Scientist: The starting design is an antibody Fv against a DUF1292 domain-containing protein from Bacillota.

The target sequence is MKKIICKYEYDTEKAVIIKKSTAGAFGDADGYEETLYQTADGKYFIYVNGGTDSAYPKEDIKRIAKDKVEAWIQEHT

The starting Fv is VH: QVQLVQSGAEVKKPGASVKVSCKAFGYTFTNNGIHWVRQAPGQGLEWVGWINTYSGKANYAQKFQGRVTMTRDTSISTAYMELSRLRSDDTAVYYCARLQLIGLSLAIWGQGTMVTVSS VL: DIQMTQSPSSVSASVGDRVTIACRASESIYNYLNWYQQRPGKAPQLLIYAANRLESGVPSRFSGSGSGTDFTLTINSLQPEDFATYYCQQFYSGGLTFGGGTKLEIK

Backbone model:
Amino acid sequence: MKKIICKYEYDTEKAVIIKKSTAGAFGDADGYEETLYQTADGKYFIYVNGGTDSAYPKEDIKRIAKDKVEAWIQEHT
Amino acid sequence: QVQLVQSGAEVKKPGASVKVSCKAFGYTFTNNGIHWVRQAPGQGLEWVGWINTYSGKANYAQKFQGRVTMTRDTSISTAYMELSRLRSDDTAVYYCARLQLIGLSLAIWGQGTMVTVSS
Amino acid sequence: DIQMTQSPSSVSASVGDRVTIACRASESIYNYLNWYQQRPGKAPQLLIYAANRLESGVPSRFSGSGSGTDFTLTINSLQPEDFATYYCQQFYSGGLTFGGGTKLEIK
């Protein structure tokens, strides 16, 4: 997935996965995934995707500040 | 350049507590989490937990819940691990290590602190 | 937590041999497996991160491969300093876990 935010392109195919988190069972309407990525430039983002009744009813990319990355990892460990 | 330096060896009796320190050099201490890993004599590596050095929030391995406390003092770039109600099977070398986000790997390790619990 | 199973637990080899060490995860960890070398009396040292990337200063005779659940560390043309214990590790999901270790001994 690609998304441009503030003139910067975030691309899940070019970035490195740091950590993946899933909620619910595969294929459930309320199930979803969150994946933390790092770009080549050292920026961070979260890819989200889930069922129609989930917190992420369609795929998206959300930025995350570097100083919040380890807190995110702790919440999803 | 980048270095983690731990406190010296400890000898304790069962039921006591131990607090091991880990001082960071050569980088901004709050940028990277500190993990604690132990190794009993002749045994493998066992994760104890980690602390987010920016927030001070810690996560512990389930085995150590209720007996371990991890803290840090950002003013002296130092992380701490305290293990209470010691028993003989807590005898181990205790390492601190710095988290590297790529691969979620432990790239920088302290020298280790031997903790001996003898009855 | 993800269980990491290493095999073999020990291996005897000679200088110049090629050695392969396996690590299996109980569920997929994508490519986020790391390998460590530990010499007697020393702290572990990172060898390979993200399955196949060499840490700075690690000789090219070390290589890693695999993804998902099955991973391999290969050491080509063993040197005397390679006789050590090797660990795999993940922190991709759940708590941080190590494999049980593989002790590499001189034959």
């Amino acid at each position: 997935m690609k998304k441009i935010i503030c003139k910067y392109e975030y691309d899940t195919e070019k970035a490195v996965i740091i950590k993946k988190s899933t909620a619910g069972a595969f294929g459930d309407a309320d199930g979803y995934e969150e994946t933390l990525y790092q770009t080549a430039d050292g920026k961070y983002f979260i890819y989200v995707n889930g069922g129609t009744d989930s917190a992420y009813p369609k795929e998206d990319i959300k930025r995350i500040a570097k100083d919040k990355v380890e807190a995110w990892i702790q919440e999803h460990t | 350049q980048v270095q983690l330096v731990q406190s010296g060896a400890e000898v304790k009796k069962p039921g006591a507590s131990v607090k091991v320190s880990c001082k960071a050099f050569g980088y901004t201490f709050t940028n990277n989490g500190i993990h604690w890993v132990r190794q009993a004599p002749g045994q493998g590596l066992e994760w104890v937990g980690w602390i987010n050095t920016y927030s001070g929030k810690a996560n512990y391995a389930q085995k150590f819940q209720g007996r371990v406390t991890m803290t840090r003092d950002t003013s002296i770039s130092t992380a701490y691990m305290e293990l209470s109600r010691l028993r003989s099977d807590d005898t181990a070398v205790y390492y601190c290590a710095r988290l590297q986000l790529i691969g979620l790997s432990l790239a920088i390790w302290g020298q280790g602190t031997m903790v001996t619990v003898s009855s | 937590d993800i269980q990491m199973t290493q095999s073999p637990s020990s291996v005897s080899a000679s200088v110049g041999d090629r050695v392969t060490i396996a690590c299996r995860a109980s569920e997929s960890i994508y490519n986020y497996l790391n390998w460590y070398q530990q010499r007697p009396g020393k702290a572990p040292q990172l060898l390979i991160y993200a399955a196949n990337r060499l840490e700075s200063g690690v000789p090219s005779r070390f290589s890693g491969s695999g993804s998902g659940t099955d991973f391999t560390l290969t050491i080509n043309s063993l040197q005397p300093e390679d006789f050590a214990t090797y660990y795999c590790q993940q922190f991709y999901s759940g708590g941080l876990t190590f494999g049980g270790g593989t002790k590499l001994e001189i034959k």

How does it sit on the target?

Colleague: Every structure and binding outcome here comes from computation rather than experiment. H: and L: mark the binder's heavy and light chains, target residues have no prefix, and numbering is sequential along each chain.

The heavy chain meets a target helix. The backbone of H:G33 hydrogen-bonds to E70, H:W50 lies against E70, I73 and Q74, and H:N52, H:N59 and the backbone of H:K57 hydrogen-bond to Q74. In CDR-H3, H:L101 touches Y44 and V69, while H:L104 meets I18 and K19. The light chain lines the strand from V16 to K20 with L:Y30, L:Y32 and L:Y92, and L:F91 reaches I73 and T77. This design is our reference until a variant beats it.

Scientist: Up, down or flat: predicted binding after H:G33V?

Colleague: Down. This CDR-H1 glycine brings its backbone close enough to bond with E70. The variant has no reliable pose, so I can only infer that a branched valine crowds that approach.

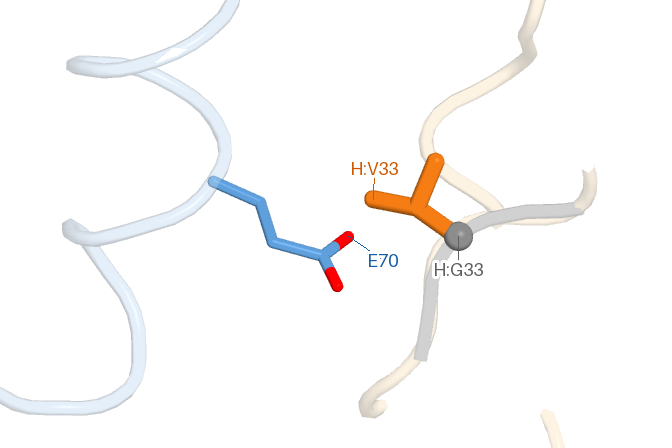
H:G33V is overlaid on the reference pose near target E70, with the old residue gray, the new one orange and the target blue. The close-ups each come from a single predicted structure, whose polar contacts are dashed; the text counts only contacts that most of the models share.

Scientist: Is it correct to say that H:W50N outperforms the reference?

Colleague: No, it is predicted to underperform. The CDR-H2 tryptophan spreads a broad ring over E70, I73 and Q74. Where asparagine would sit is uncertain, but a small polar group probably cannot cover that much helix.

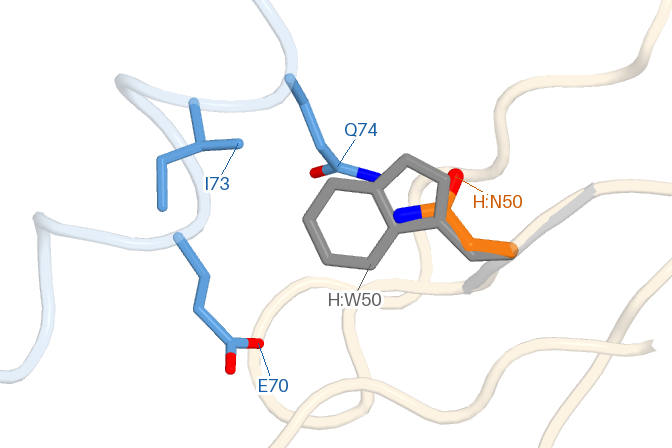
H:W50N is placed on the reference pose beside target E70, I73 and Q74.

Scientist: A labmate thinks H:N52K binds more poorly than the reference. Is that true?

Colleague: Yes, the prediction agrees. H:N52, also in CDR-H2, rests against Q74 and hydrogen-bonds to it. The lysine variant cannot be placed with confidence. A short, neutral amide may fit the target's glutamine in a way that a charged replacement does not.

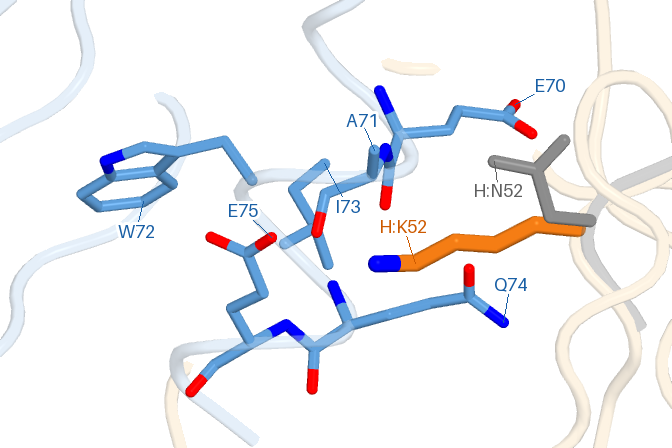
H:N52K is superimposed on the reference pose along target residues E70 to E75.

Scientist: Before I put H:I102W on the order sheet, does it hurt binding?

Colleague: Yes, modelled binding suffers. This CDR-H3 isoleucine only grazes I18 and Q38, but light contact need not mean spare room. Tryptophan may be too bulky here, although there is no dependable structure to confirm a clash.

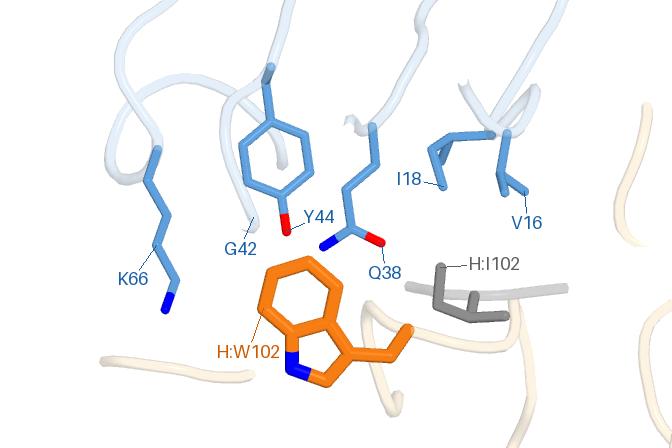
H:I102W is laid over the reference pose among target V16, I18, Q38, Y44 and K66.

Scientist: How does L:Y32W change binding?

Colleague: It leaves predicted binding about as it is. The CDR-L1 tyrosine lies against V16 and I17 and hydrogen-bonds to the I17 backbone. Tryptophan, whose ring can also donate a hydrogen bond, preserves these interactions and reaches I18 too. The added contact brings no clear benefit, so the reference keeps tyrosine.

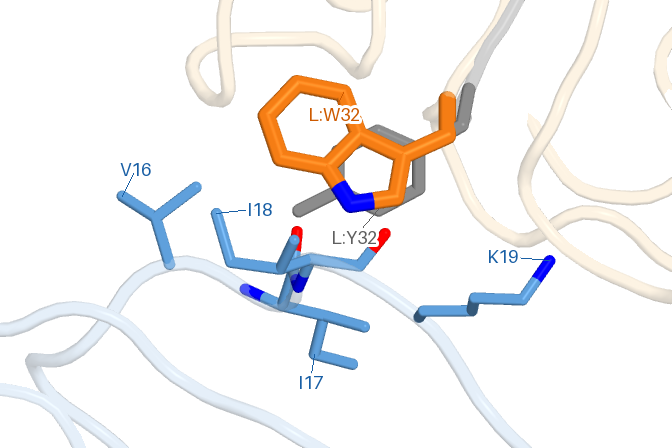
L:Y32W is shown with target V16, I17, I18 and K19.

Scientist: I'm deciding whether to order H:N52D. Does it bind better or worse than the reference?

Colleague: Worse; computed binding drops. Aspartate is nearly the size of asparagine, but it carries a negative charge and lacks the amide's hydrogen-bond donor. Its contacts are unresolved, yet the result suggests that pairing with Q74 takes suitable chemistry as well as suitable size.

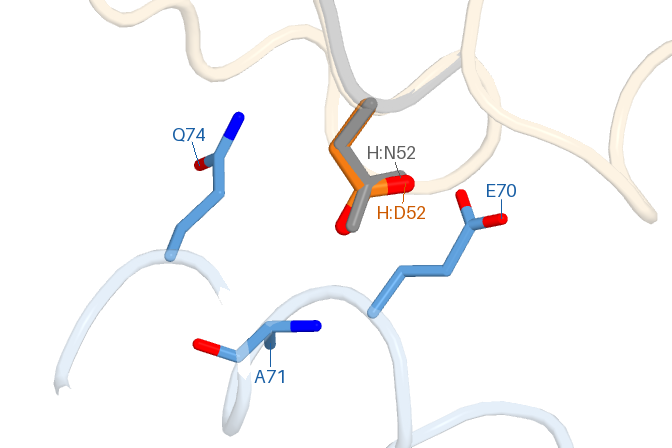
H:N52D is shown with target E70, A71 and Q74.

Scientist: And after L:Y92D, is binding up, down or flat?

Colleague: Down, by prediction. This CDR-L3 tyrosine covers I17, K19 and K20, and its backbone bonds to K19. An acid might seem a natural partner for those lysines, but no trustworthy pose emerges. Losing the ring's packing probably costs more than any attraction repays.

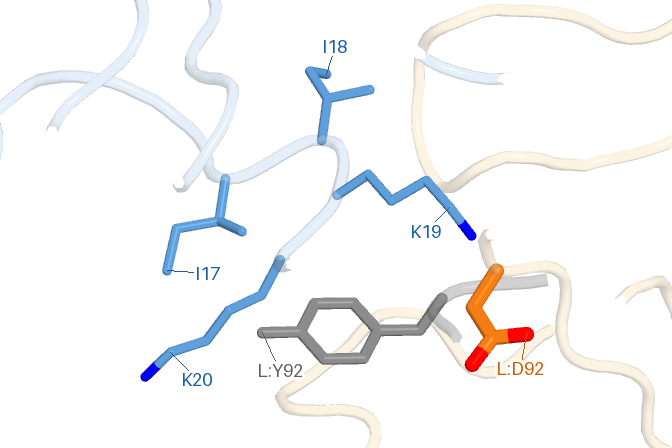
L:Y92D is overlaid on the reference pose next to target I17, I18, K19 and K20.

Scientist: Would it be accurate to say that L:F91S outperforms the reference?

Colleague: No, it is expected to underperform. The phenylalanine, also in CDR-L3, bonds to K19 through its backbone and sets its ring against I73 and T77. The variant's arrangement is unclear, but serine is presumably too small and polar to replace that nonpolar contact.

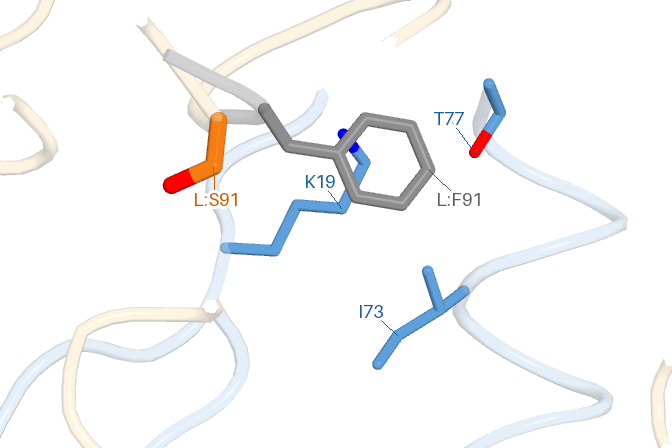
L:F91S is placed on the reference pose with target K19, I73 and T77.

Scientist: My labmate suspects L:G94N binds less well than the reference. What is your view?

Colleague: The prediction supports your labmate. This CDR-L3 glycine only brushes K19 and T77, and the variant has no settled pose, so contacts don't explain the loss. The loop may need glycine's small size or backbone freedom.

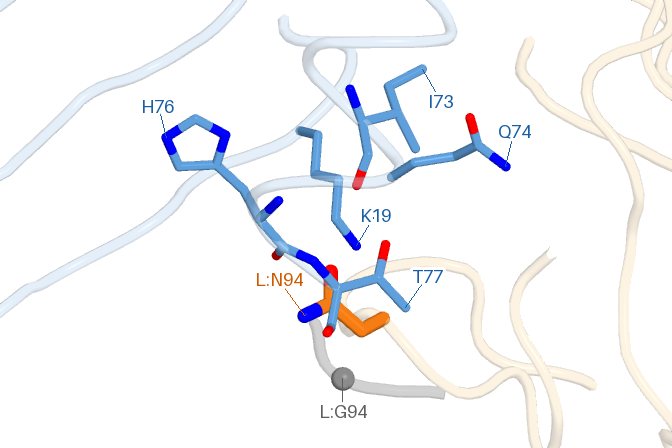
L:G94N is superimposed on the reference pose near target K19, I73, Q74, H76 and T77.

Scientist: Before H:N52R goes on the order sheet, does it harm binding?

Colleague: Yes, predicted binding suffers. Arginine replaces the amide that bonds to Q74, and its own contacts cannot be assigned. With lysine, aspartate and arginine all falling short, I infer that the site prefers a compact, neutral partner to either charge. The starting design is still the reference.

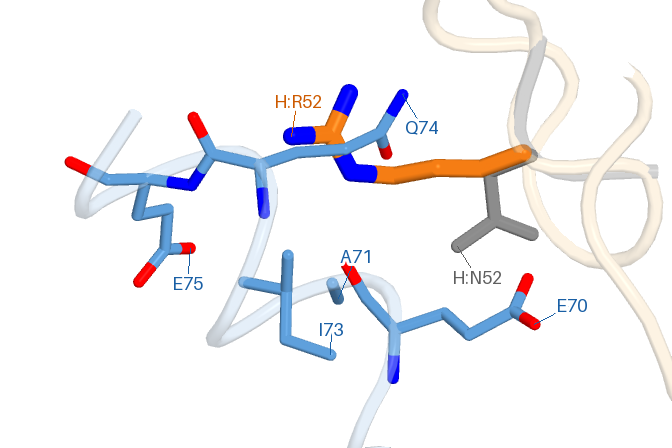
H:N52R is laid over the reference pose beside target E70, A71, I73, Q74 and E75.

Scientist: Briefly, what does L:Y32F do to binding?

Colleague: It boosts predicted binding, and this variant becomes the reference. Without the hydroxyl, the hydrogen bond to the I17 backbone is gone, and the ring's contacts shift from V16 and I17 to I17, I18 and K19. Elsewhere, H:Y54 now touches D67 and hydrogen-bonds to it. Meanwhile H:N59 loses its packing against Q74, H:L104 loses its packing against I18, and the L:F91 backbone no longer bonds to K19.

Tyrosine and tryptophan both bond to I17 and fare alike, so a ring without that tether may let the Fv settle more favorably. The contacts alone don't say which of these shifts supplies the gain.

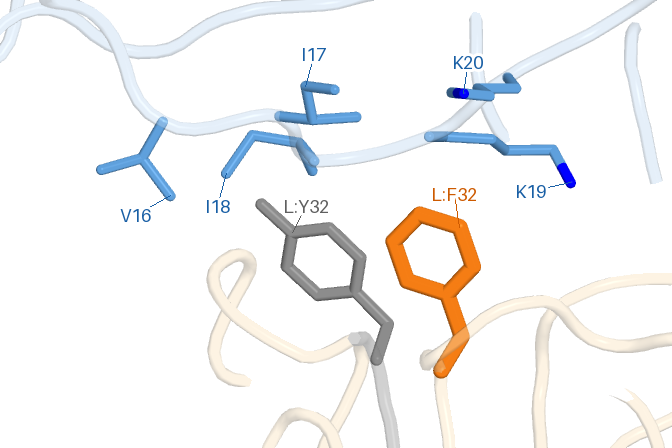
L:Y32F is shown along target residues V16 to K20.

Scientist: I'm weighing an order for L:F91W on that background. Better or worse?

Colleague: Far better; predicted binding improves sharply. In the reference, L:F91 is left with only a glancing touch on T77. Tryptophan presses against both I73 and T77, and H:L99 gains contact with E70. The larger ring probably spans a gap to the target, which also fits the earlier loss with serine. L:F91W joins L:Y32F in the reference.

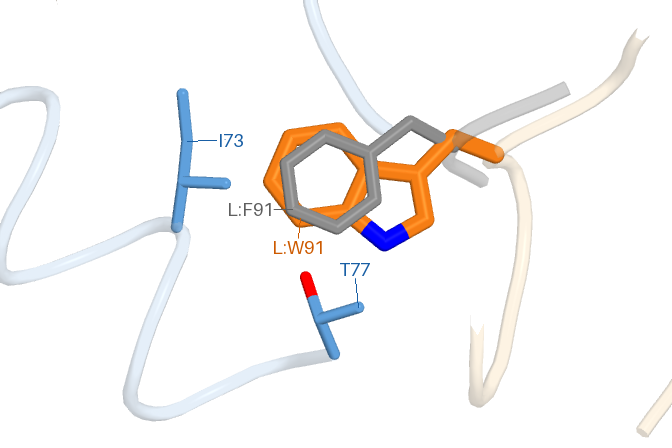
L:F91W is shown with target I73 and T77.

Scientist: Up, down or flat with L:Y30D?

Colleague: Up, in the prediction. This CDR-L1 tyrosine, which meets I17 in the starting design, lies against K20 in the current reference. Aspartate replaces that packing with a salt bridge to the same lysine, the likely source of the gain. Compare L:Y92D: whether an acid helps near a lysine seems to depend on its placement and on what it replaces. L:Y30D is carried forward too.

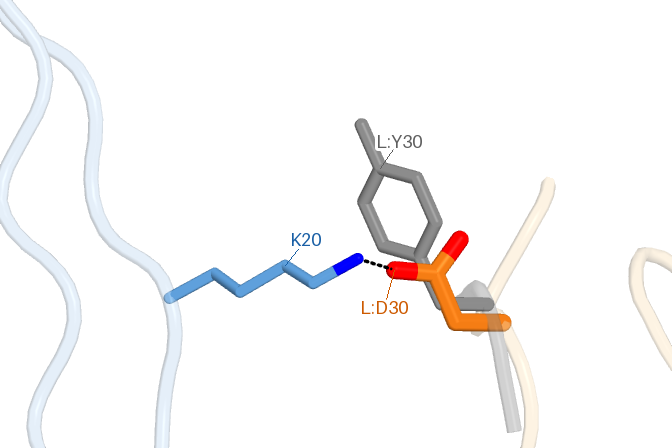
L:Y30D is shown with target K20.

Scientist: Is it correct that adding H:G33V to this reference improves on it?

Colleague: No, it is predicted to bind far more weakly. The glycine backbone still bonds to E70 in the reference, and valine again yields no convincing pose. A loss on both backgrounds suggests a local shortage of space that the light-chain mutations do not relieve.

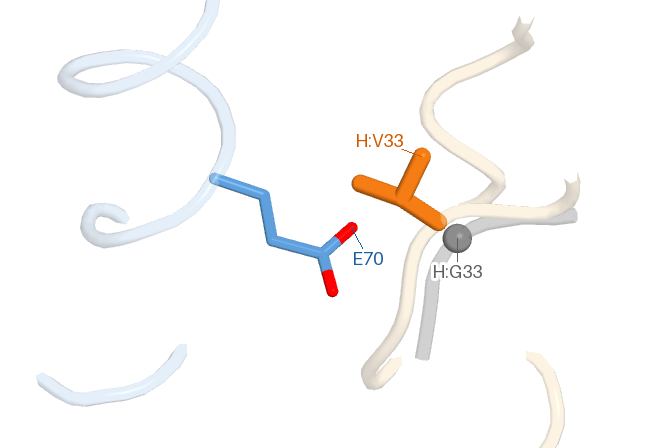
H:G33V is overlaid on the current reference pose beside target E70.

Scientist: My labmate expects H:N31Q to bind more poorly than the reference. Do you agree?

Colleague: No, computed binding is comparable. The CDR-H1 asparagine only skims K66 and E70, and glutamine does the same. Lengthening an amide at the fringe of the interface appears to change little, so the reference stands.

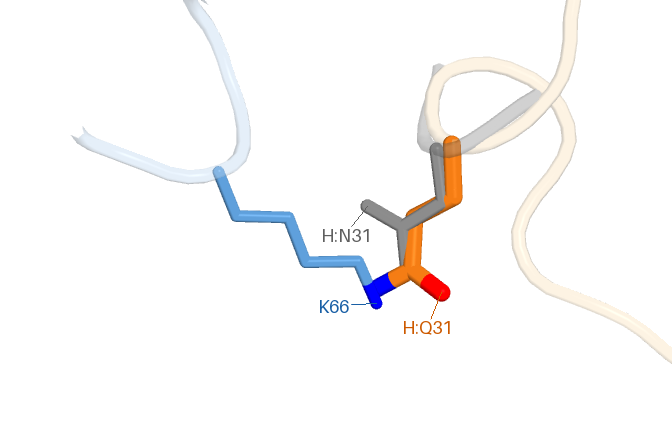
H:N31Q is shown with target K66.

Scientist: Which design comes out best overall?

Colleague: The one carrying L:Y32F, L:F91W and L:Y30D, with the heavy chain unchanged. It is predicted to bind far better than the start, and its interface is modelled with confidence.

Its sequence is VH: QVQLVQSGAEVKKPGASVKVSCKAFGYTFTNNGIHWVRQAPGQGLEWVGWINTYSGKANYAQKFQGRVTMTRDTSISTAYMELSRLRSDDTAVYYCARLQLIGLSLAIWGQGTMVTVSS VL: DIQMTQSPSSVSASVGDRVTIACRASESIDNFLNWYQQRPGKAPQLLIYAANRLESGVPSRFSGSGSGTDFTLTINSLQPEDFATYYCQQWYSGGLTFGGGTKLEIK

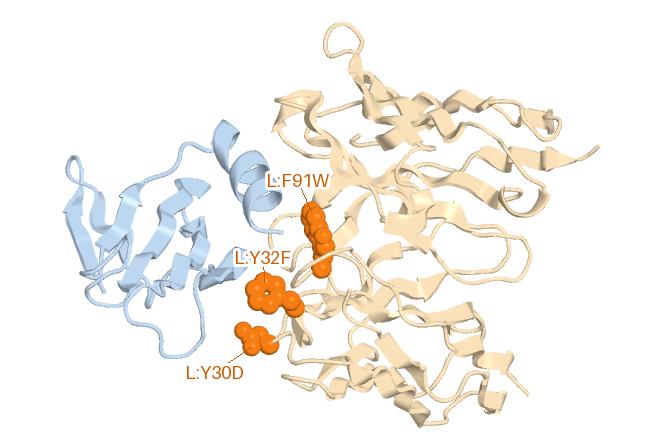
The whole final complex shows the target in pale blue and the binder in pale orange, with the side chains from L:Y30D, L:Y32F and L:F91W as orange spheres.

Scientist: So what does this target want from a binder?

Colleague: On the helix, the predictions favor glycine at H:33 for a backbone bond to E70, a broad ring at H:50 over E70 and Q74, a neutral amide at H:52 for Q74, and tryptophan at L:91 against I73. H:Y54 bonds to D67, H:K57 and H:N59 bond to Q74, and the CDR-H3 leucines add packing across helix and strands, though no variant tests those positions.

Along the strand, they favor phenylalanine at L:32 against I18 and K19, aspartate at L:30 opposite K20, and keeping tyrosine at L:92, whose backbone bonds to K19.

They argue against valine at H:33, asparagine at L:94, either charge at H:52, tryptophan at H:102, and small polar or acidic replacements for the rings at H:50, L:91 and L:92.